Scientist: What surface does this nanobody cover on its target, the bacterial enzyme 2-amino-4-hydroxy-6-hydroxymethyldihydropteridine pyrophosphokinase?

The target sequence is: MKRSGPGRTGATHAPVRAFVALGSNLGQPVATLRTAFEALDRLPDTRVVARSALYRTAPVGVRGQPDFFNAVAALDTALPARALLDALFAIEAQFGRTRAYPQAPRTLDLDLLLYDDGTVTEPGLEIPHPRMHLRAFVLVPLAEIAPAATIPGRGRVADLLPGVRDQTIERLPD

The starting binder, numbered sequentially along the chain rather than by an antibody scheme, is: DVQLQESGGGLVQAGGSLRLSCAASGSVSSFLSMGWWRQAPGKEREFVARIRRTGSTQLADSVKGRFTISIDSAENTLALQMNRLKPEDTAVYYCFAVSGSDYWGQGTQVTVSS

Folding the sequences together gives this model.
Amino acid sequence: MKRSGPGRTGATHAPVRAFVALGSNLGQPVATLRTAFEALDRLPDTRVVARSALYRTAPVGVRGQPDFFNAVAALDTALPARALLDALFAIEAQFGRTRAYPQAPRTLDLDLLLYDDGTVTEPGLEIPHPRMHLRAFVLVPLAEIAPAATIPGRGRVADLLPGVRDQTIERLPD
Amino acid sequence: DVQLQESGGGLVQAGGSLRLSCAASGSVSSFLSMGWWRQAPGKEREFVARIRRTGSTQLADSVKGRFTISIDSAENTLALQMNRLKPEDTAVYYCFAVSGSDYWGQGTQVTVSS
Repeated sequence: MKRSGPGRTGATHAPVRAFVALGSNLGQPVATLRTAFEALDRLPDTRVVARSALYRTAPVGVRGQPDFFNAVAALDTALPARALLDALFAIEAQFGRTRAYPQAPRTLDLDLLLYDDGTVTEPGLEIPHPRMHLRAFVLVPLAEIAPAATIPGRGRVADLLPGVRDQTIERLPD
Repeated sequence: DVQLQESGGGLVQAGGSLRLSCAASGSVSSFLSMGWWRQAPGKEREFVARIRRTGSTQLADSVKGRFTISIDSAENTLALQMNRLKPEDTAVYYCFAVSGSDYWGQGTQVTVSS
């Protein structure tokens, strides 16, 4: 394996696989998620290598609230994990700026789920995402695009799916 | 139809702590995200903190390390724990929630005396 040179080229490295969860239930959620995939693909030193279908879930226990829409993207990125997370925050902020006033709440949530096979626990950066294994709206789209994926410390995504089968989720047509 | 009601504001000395709560008429799990904005006199409303449906959080740089945002599912409330308060934290604090629309509370005053 090659080592990067100390200090001269910055923090870039050979691309690694990362996974990002996308969520929206405000405005035009389907269009928002499709636009978010394109924004992810335009990140520096990064490309989207797989996109899940969009998935719909109902709000728990309340009629009249809009459905949630979710997806997962697989990325190949040479960005360090912290830089990738900061870039995700910048994308979310852009979706807030298109609303009625400055700094409006965002119409899009992006969550860094996995970064290579690594583990990180730092303020504001937790990899694997500490609750990703608890939600069908994360695990189902992830399993679609990465059926062999594992979550460090928790096992294969395929083996975790039965634990979330009671969470109703609908795959939207392609 | 969604109503948000803040509580826990008040007067506190610099260096002190305060806990804000936000009660929601719907389930706190029904929102894409919930959070807090604040507005100081003569300034625009600014972001403080939010919590996503996944449970991940984001805080403004000015409050990182001092404020913590959380959801209490048993009480169906959003909380903001504010520690090591500074006079610059003096503002009206608004709860917000996102689900199909933006929902805002009426605000609660926090005043930090030097």

Colleague: It covers strands bearing target S24, F68, D109 and D111, the loops around V60 and P105, and helical residues including E92 and F137. These structures and all effects on binding are a model's presumably reasonable guesses, not measurements. Each variant is built on the best design so far, the incumbent, and compared with it.

Scientist: Should the binder substitutions R53G and D102E go into affinity maturation?

Colleague: No, they are predicted to undermine binding. In CDR2, R53 hydrogen-bonds to target T57 and N70 and rests against F68 and F137, while D102 in CDR3 forms a salt bridge with target R99. Glutamate keeps the charge but glycine discards a whole side chain, so I suspect R53G. The variant has no reliable pose in which to check that.

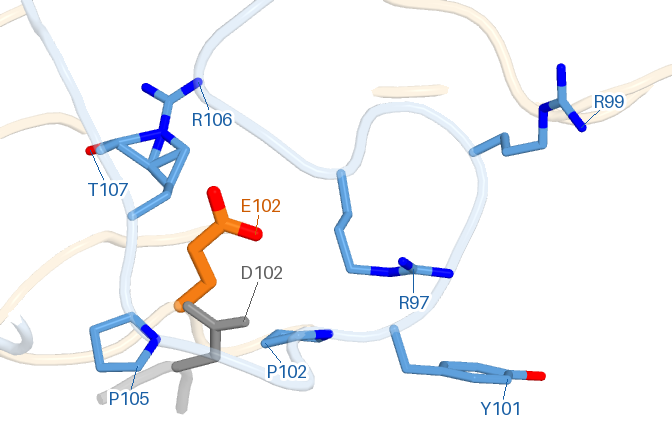
D102E near target R99, Y101 and P105, with the old side chain gray, the new one orange and target residues blue. Throughout, dashed lines are the polar contacts of just the one model drawn; the text follows the consensus of the predictions, so the two can differ.

Scientist: How do S30Y, R53K and F96V affect recognition?

Colleague: Predicted recognition suffers. S30 in CDR1 only grazes the target's V60 loop, and F96 in CDR3 lies against target P105. Tyrosine might crowd that loop, valine offers less surface, and lysine lacks arginine's flat hydrogen-bonding tip. The complex is too uncertain to choose among these explanations.

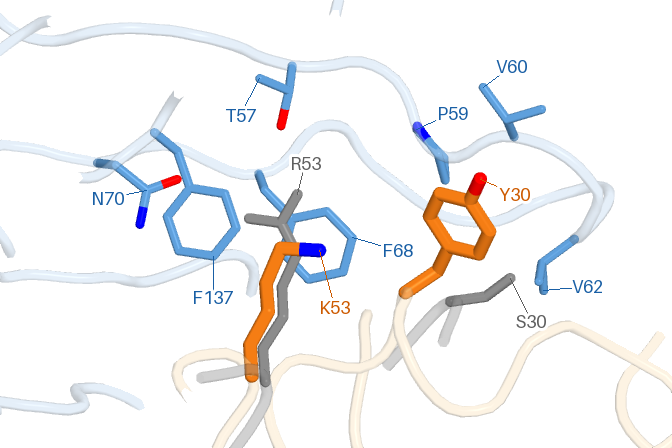
R53K and S30Y near target T57, V60, F68 and N70.

Scientist: Does S56M with G100A favour binding or disfavour it?

Colleague: The pair is expected to disfavour it. S56 in CDR2 hydrogen-bonds to target D111, and G100 in CDR3 bonds backbone to backbone with target N25. The new contacts are unresolved, but methionine has no hydroxyl, and alanine may restrict the loop's shape.

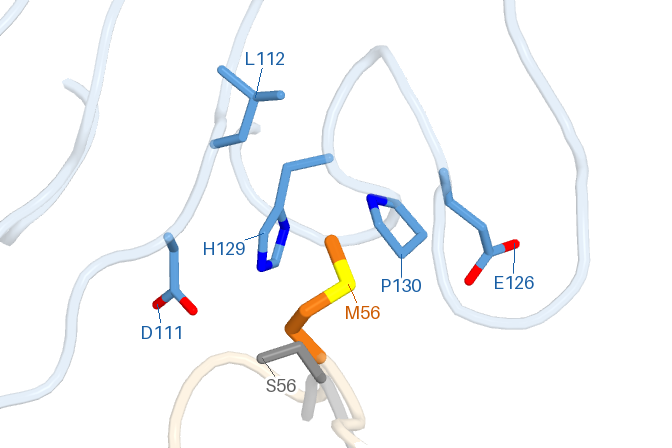
S56M near target D111 and H129.

Scientist: I'm thinking about L32Y, G100S and D102L. Worth it?

Colleague: Probably not; binding is predicted to fall. L32 in CDR1 sits against target S24, F68 and D109, where tyrosine would add bulk and a hydroxyl. Serine reduces flexibility at binder position 100, and leucine at 102 cannot keep the salt bridge to target R99. No dependable structure emerges to show which matters.

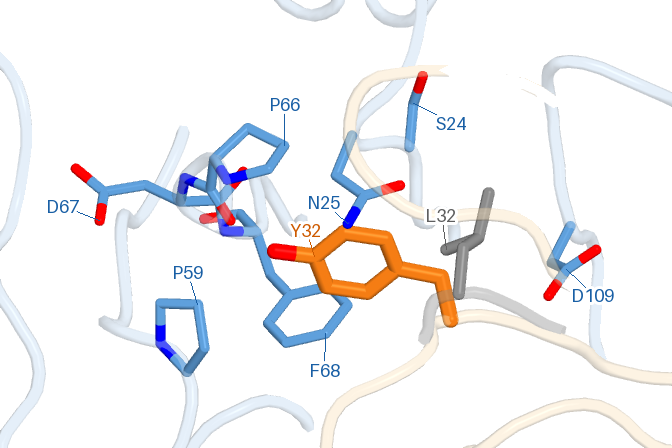
L32Y laid onto the earlier design's pose, near target S24, F68 and D109.

Scientist: Relative to the incumbent, is the R52V, Q58M and D102E variant tighter or looser?

Colleague: Looser, by prediction. R52 in CDR2 forms a salt bridge with target E92 and touches D109, whereas binder Q58 hardly reaches the target and D102E preserves a charge. Removing a positive residue from an acidic patch seems the likeliest cost, though the variant cannot be placed with confidence.

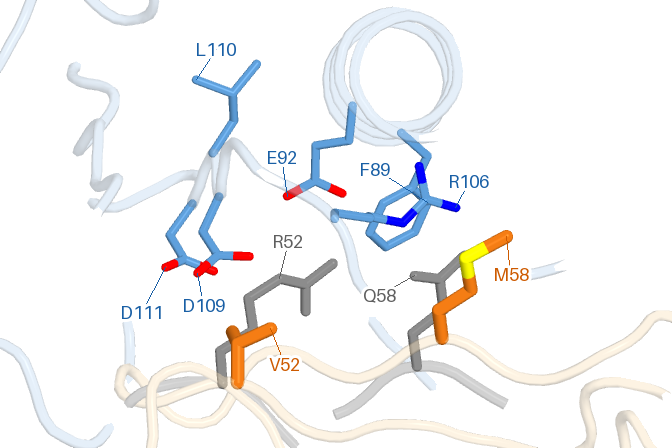
R52V and Q58M near target E92, R106 and D109.

Scientist: Would swapping the incumbent for the R53P and F96Y variant improve our hit?

Colleague: No, it is a predicted setback. Proline cannot reproduce arginine's hydrogen bonds to target T57 and N70, and it constrains the backbone. Tyrosine keeps the ring that meets target P105 but adds a hydroxyl. With the pose unsettled, either could contribute.

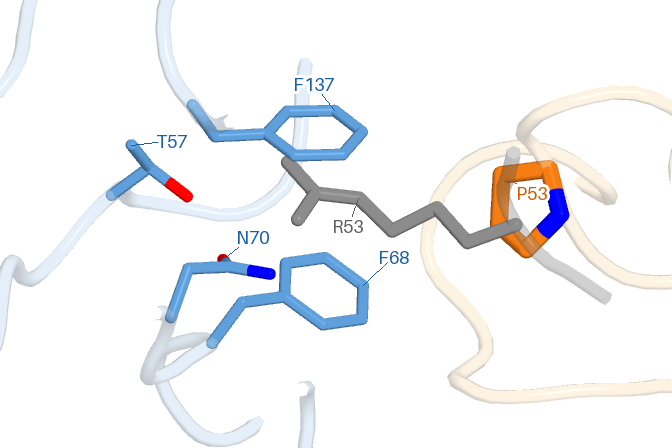
R53P laid onto the earlier design's pose, near target T57, F68, N70 and F137.

Scientist: Should L32W go into affinity maturation?

Colleague: Yes, it is predicted to boost binding, and this variant becomes the incumbent. Tryptophan keeps leucine's contacts with target S24, F68 and D109 and also reaches G23, N25 and L26, suggesting that its broad ring fills spare room. Binder S30 also settles against target P59 and V60. There are trades: binder R50 gives up salt bridges to target E92 and D109 for a hydrogen bond to the Q103 backbone, and binder S99 loses its bond to target N25.

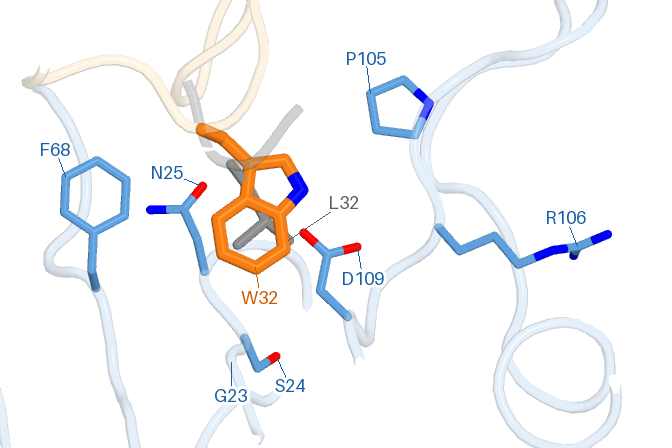
L32W near target G23, S24, N25, F68 and D109.

Scientist: Can you help me understand what S27K with S30E does to recognition?

Colleague: Modelled recognition looks essentially the same, so neither is kept. In CDR1, position 27 only brushes the target's V60 loop as either serine or lysine. Binder E30 gains a salt bridge to target R135 but loses serine's packing against P59 and its hydrogen bond to the V60 backbone. The gain and losses may cancel.

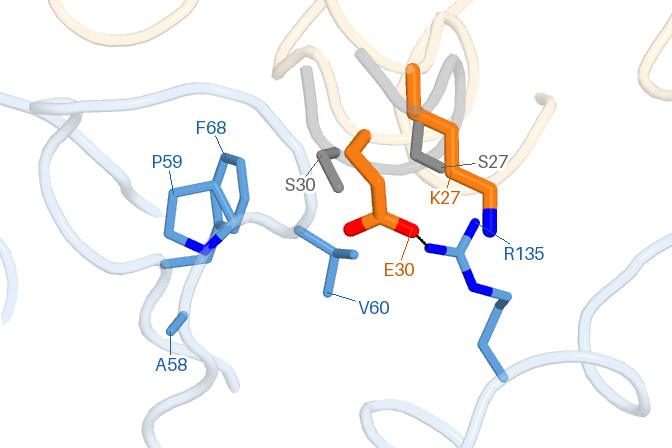
S30E and S27K near target P59, V60 and R135.

Scientist: Does S33E with D102E favour binding or disfavour it?

Colleague: The pair strongly favours it in the prediction, and both join L32W in the incumbent. S33 in CDR1 has no steady partner, whereas E33 lies against target P105, and binder W32 now reaches target L108. Binder E102 keeps the salt bridge to target R99 and the hydrogen bond to Y101 that aspartate makes in the L32W design. The longer side chains may fit better, but these modest contact changes don't fully explain so large a gain, and neither substitution can take sole credit.

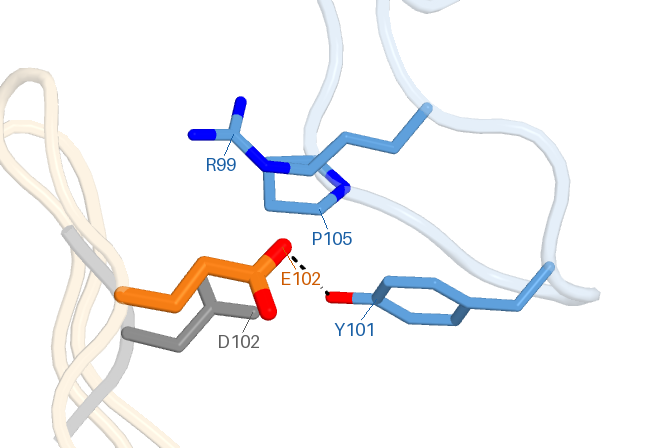
D102E near target R99, Y101 and P105.

Scientist: What about E33W, R50L and Y103T? Worth it?

Colleague: Probably not; predicted binding falls sharply. R50 in CDR2 sits near the like charges of target R97 and R106, but it also hydrogen-bonds to Q103, which leucine's side chain cannot do. Y103 in CDR3 touches and hydrogen-bonds to target Q65, where threonine may fall short, and tryptophan at 33 may crowd target P105. These remain inferences without a trustworthy pose.

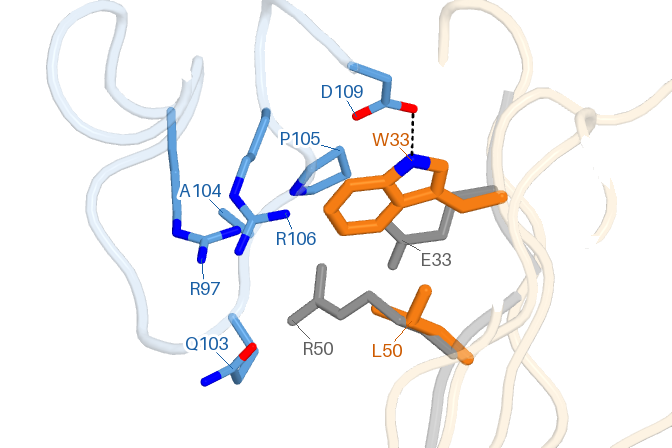
E33W and R50L near target R97, Q103, P105 and R106.

Scientist: Is the R53K and S56A variant tighter or looser than the incumbent?

Colleague: It is computed to be much looser. Alanine removes the hydroxyl that bonds to target D111 and H129. Lysine keeps the charge but may not match arginine's bonding to target T57 and N70 or its fit against F68 and F137. Conservative as both substitutions look, the model finds no convincing arrangement for the variant.

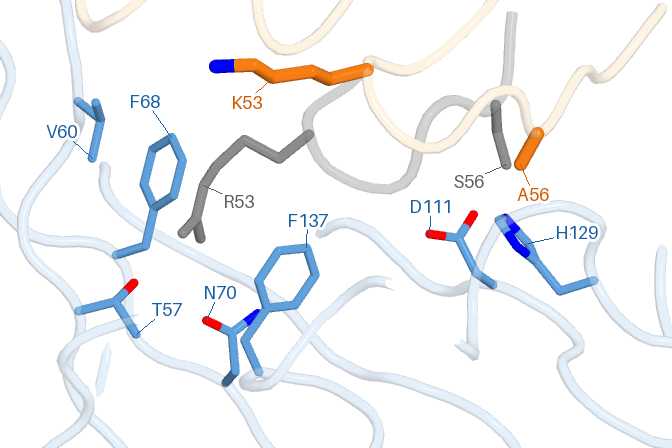
R53K and S56A near target T57, N70, D111 and H129.

Scientist: Would replacing the incumbent with the V98W variant improve our hit?

Colleague: No, a large setback is predicted. V98 in CDR3 nestles against target L26 and P105, both of which binder W32 or E33 already touch. A tryptophan here probably has too little room, although its contacts cannot be modelled reliably.

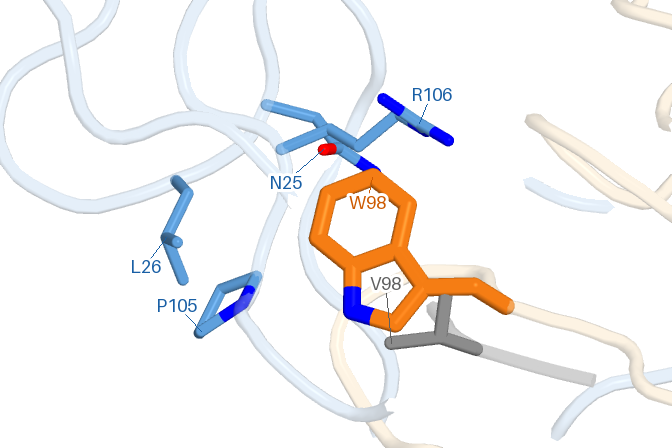
V98W near target N25, L26 and P105.

Scientist: Should S27T and E33Y go into affinity maturation?

Colleague: No, they are expected to undermine binding badly. Binder Y33 still meets target P105 and even adds a hydrogen bond to D109. However, binder W32 loses its contact with target L108 and its bond to the R106 backbone, while binder positions 27 and 30 lose their hydrogen bonds to target V60. Either substitution may shift CDR1, at a cost the new bond does not repay.

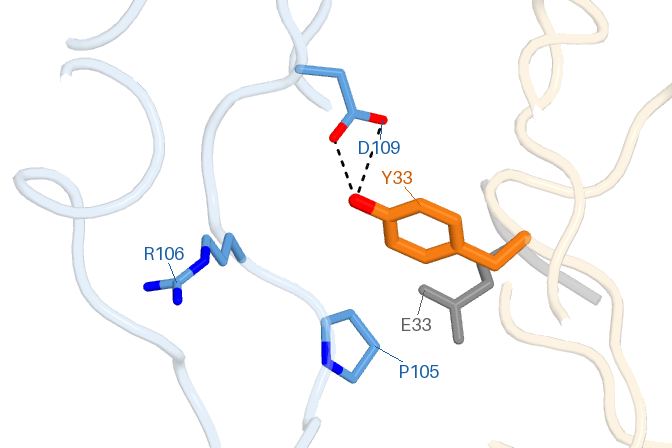
E33Y near target P105, R106 and D109.

Scientist: I wonder how R52F with S56Y affects recognition.

Colleague: Predicted recognition suffers greatly. In the incumbent, R52 forms salt bridges with target E92, D109 and D111 and hydrogen-bonds to the L110 backbone. Phenylalanine's side chain can do none of that, and tyrosine probably cannot put its hydroxyl where binder S56 meets target D111 and H129. Where the rings would actually sit is unclear.

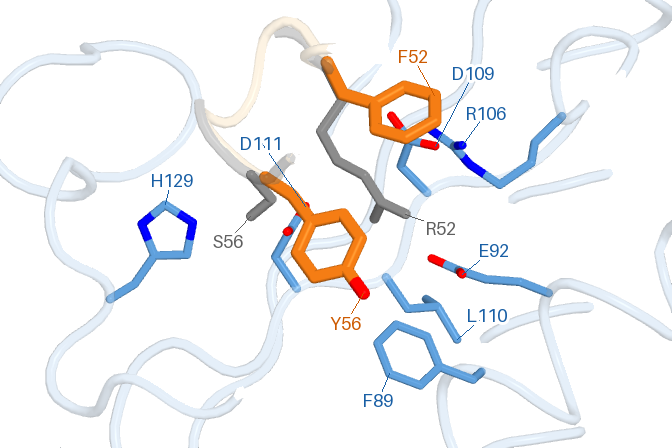
R52F and S56Y laid onto the earlier design's pose, near target E92, D109, D111 and H129.

Scientist: Against the incumbent, is the W32Y and R52K variant tighter or looser?

Colleague: Looser, as modelled. Binder Y32 keeps the bond to the target R106 backbone and adds one to D109, but no longer touches G23 or L108. Binder K52 still pairs with target E92 and D109, but loses D111 and the L110 backbone. Each seems only a partial substitute, and their costs cannot be separated.

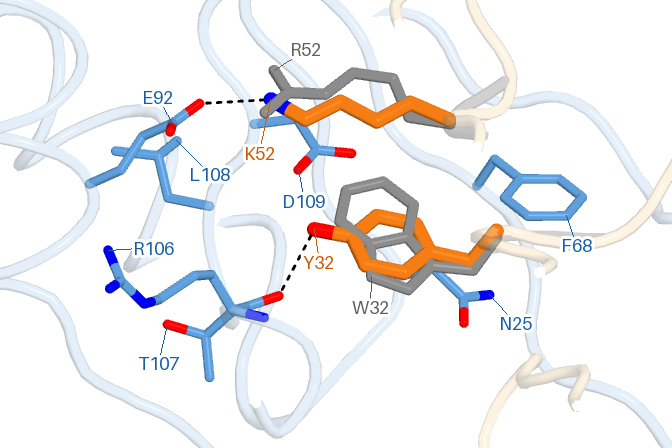
W32Y and R52K near target F68, E92, R106 and D109.

Scientist: I'm thinking about W32N. Worth it?

Colleague: Probably not; a steep drop in binding is predicted. Of tryptophan's target partners, asparagine keeps only N25 and F68. Binder R52 also loses its links to target D111 and L110. A small polar side chain presumably leaves this space underfilled, with effects that reach CDR2.

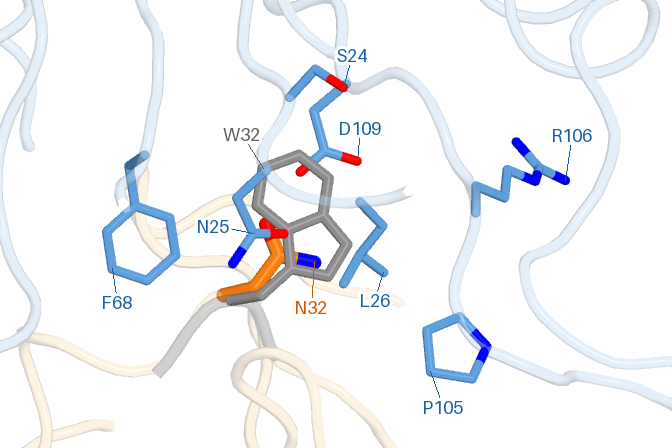
W32N near target N25, L26, F68 and D109.

Scientist: Would swapping the incumbent for the S29R, S99T and Y103W variant improve our hit?

Colleague: Yes, an improvement is predicted, and all three are kept. In CDR1, S29 only skims target R135, whereas R29 lies along it, despite the like charge, and hydrogen-bonds to the target L134 backbone. In CDR3, T99 turns serine's glancing contacts with target P59 and F68 into packing, plausibly through its extra methyl. Binder W103 loses tyrosine's hydrogen bond to target Q65 but stays against it and reaches V62, while binder S101 gains a bond to Q65. The credit belongs to the set.

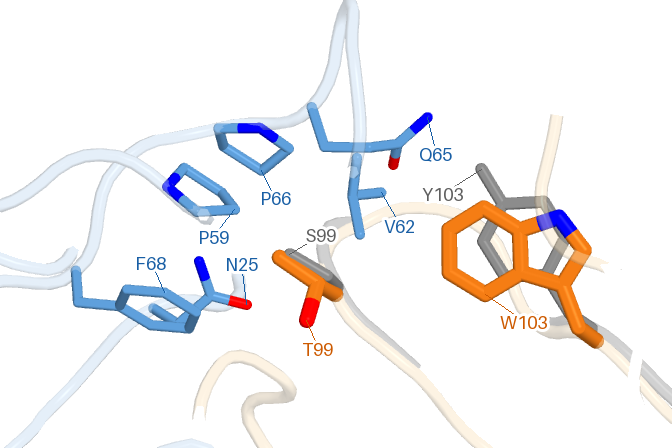
S99T and Y103W near target P59, V62, Q65 and F68.

Scientist: Which design is best overall?

Colleague: That last variant, which is predicted to bind far better than the start and has a confidently modelled interface. It carries S29R, L32W, S33E, S99T, D102E and Y103W.

Its sequence is: DVQLQESGGGLVQAGGSLRLSCAASGSVRSFWEMGWWRQAPGKEREFVARIRRTGSTQLADSVKGRFTISIDSAENTLALQMNRLKPEDTAVYYCFAVTGSEWWGQGTQVTVSS

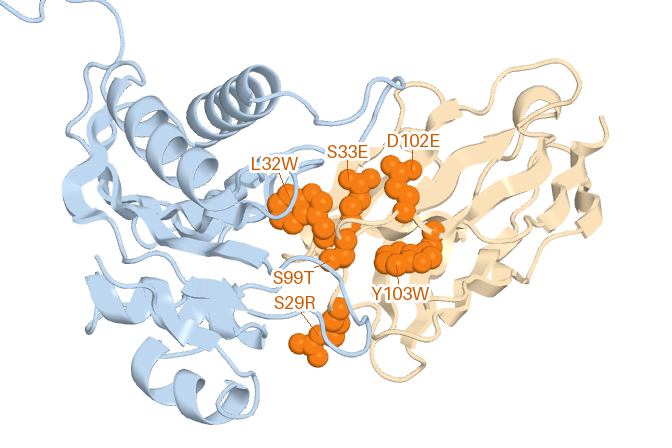
The whole final complex, with the target pale blue, the binder pale orange and side chains that differ from the start as orange spheres.

Scientist: So what does this target want from a binder?

Colleague: The predictions most clearly favour tryptophan at binder position 32, spanning target G23 to L26, F68, L108 and D109. In CDR2 they favour arginine at 52 for the target's acidic E92, D109 and D111, arginine at 53 for hydrogen bonds and aromatic packing, and a small hydroxyl side chain at 56, though that evidence comes from combined substitutions.

Around target P105 they favour a compact valine at binder position 98 and glutamate at 33, the latter together with glutamate at 102 facing target R99. At the edges, binder R29, T99 and W103 are favoured as a group that adds packing.

They argue against a small polar residue at binder position 32 and tryptophan at 98, and less directly against aromatic rings at 33 or replacing the polar anchors of CDR2. Keeping a charge or adding a hydrogen bond does not ensure better predicted binding when the surrounding fit is lost.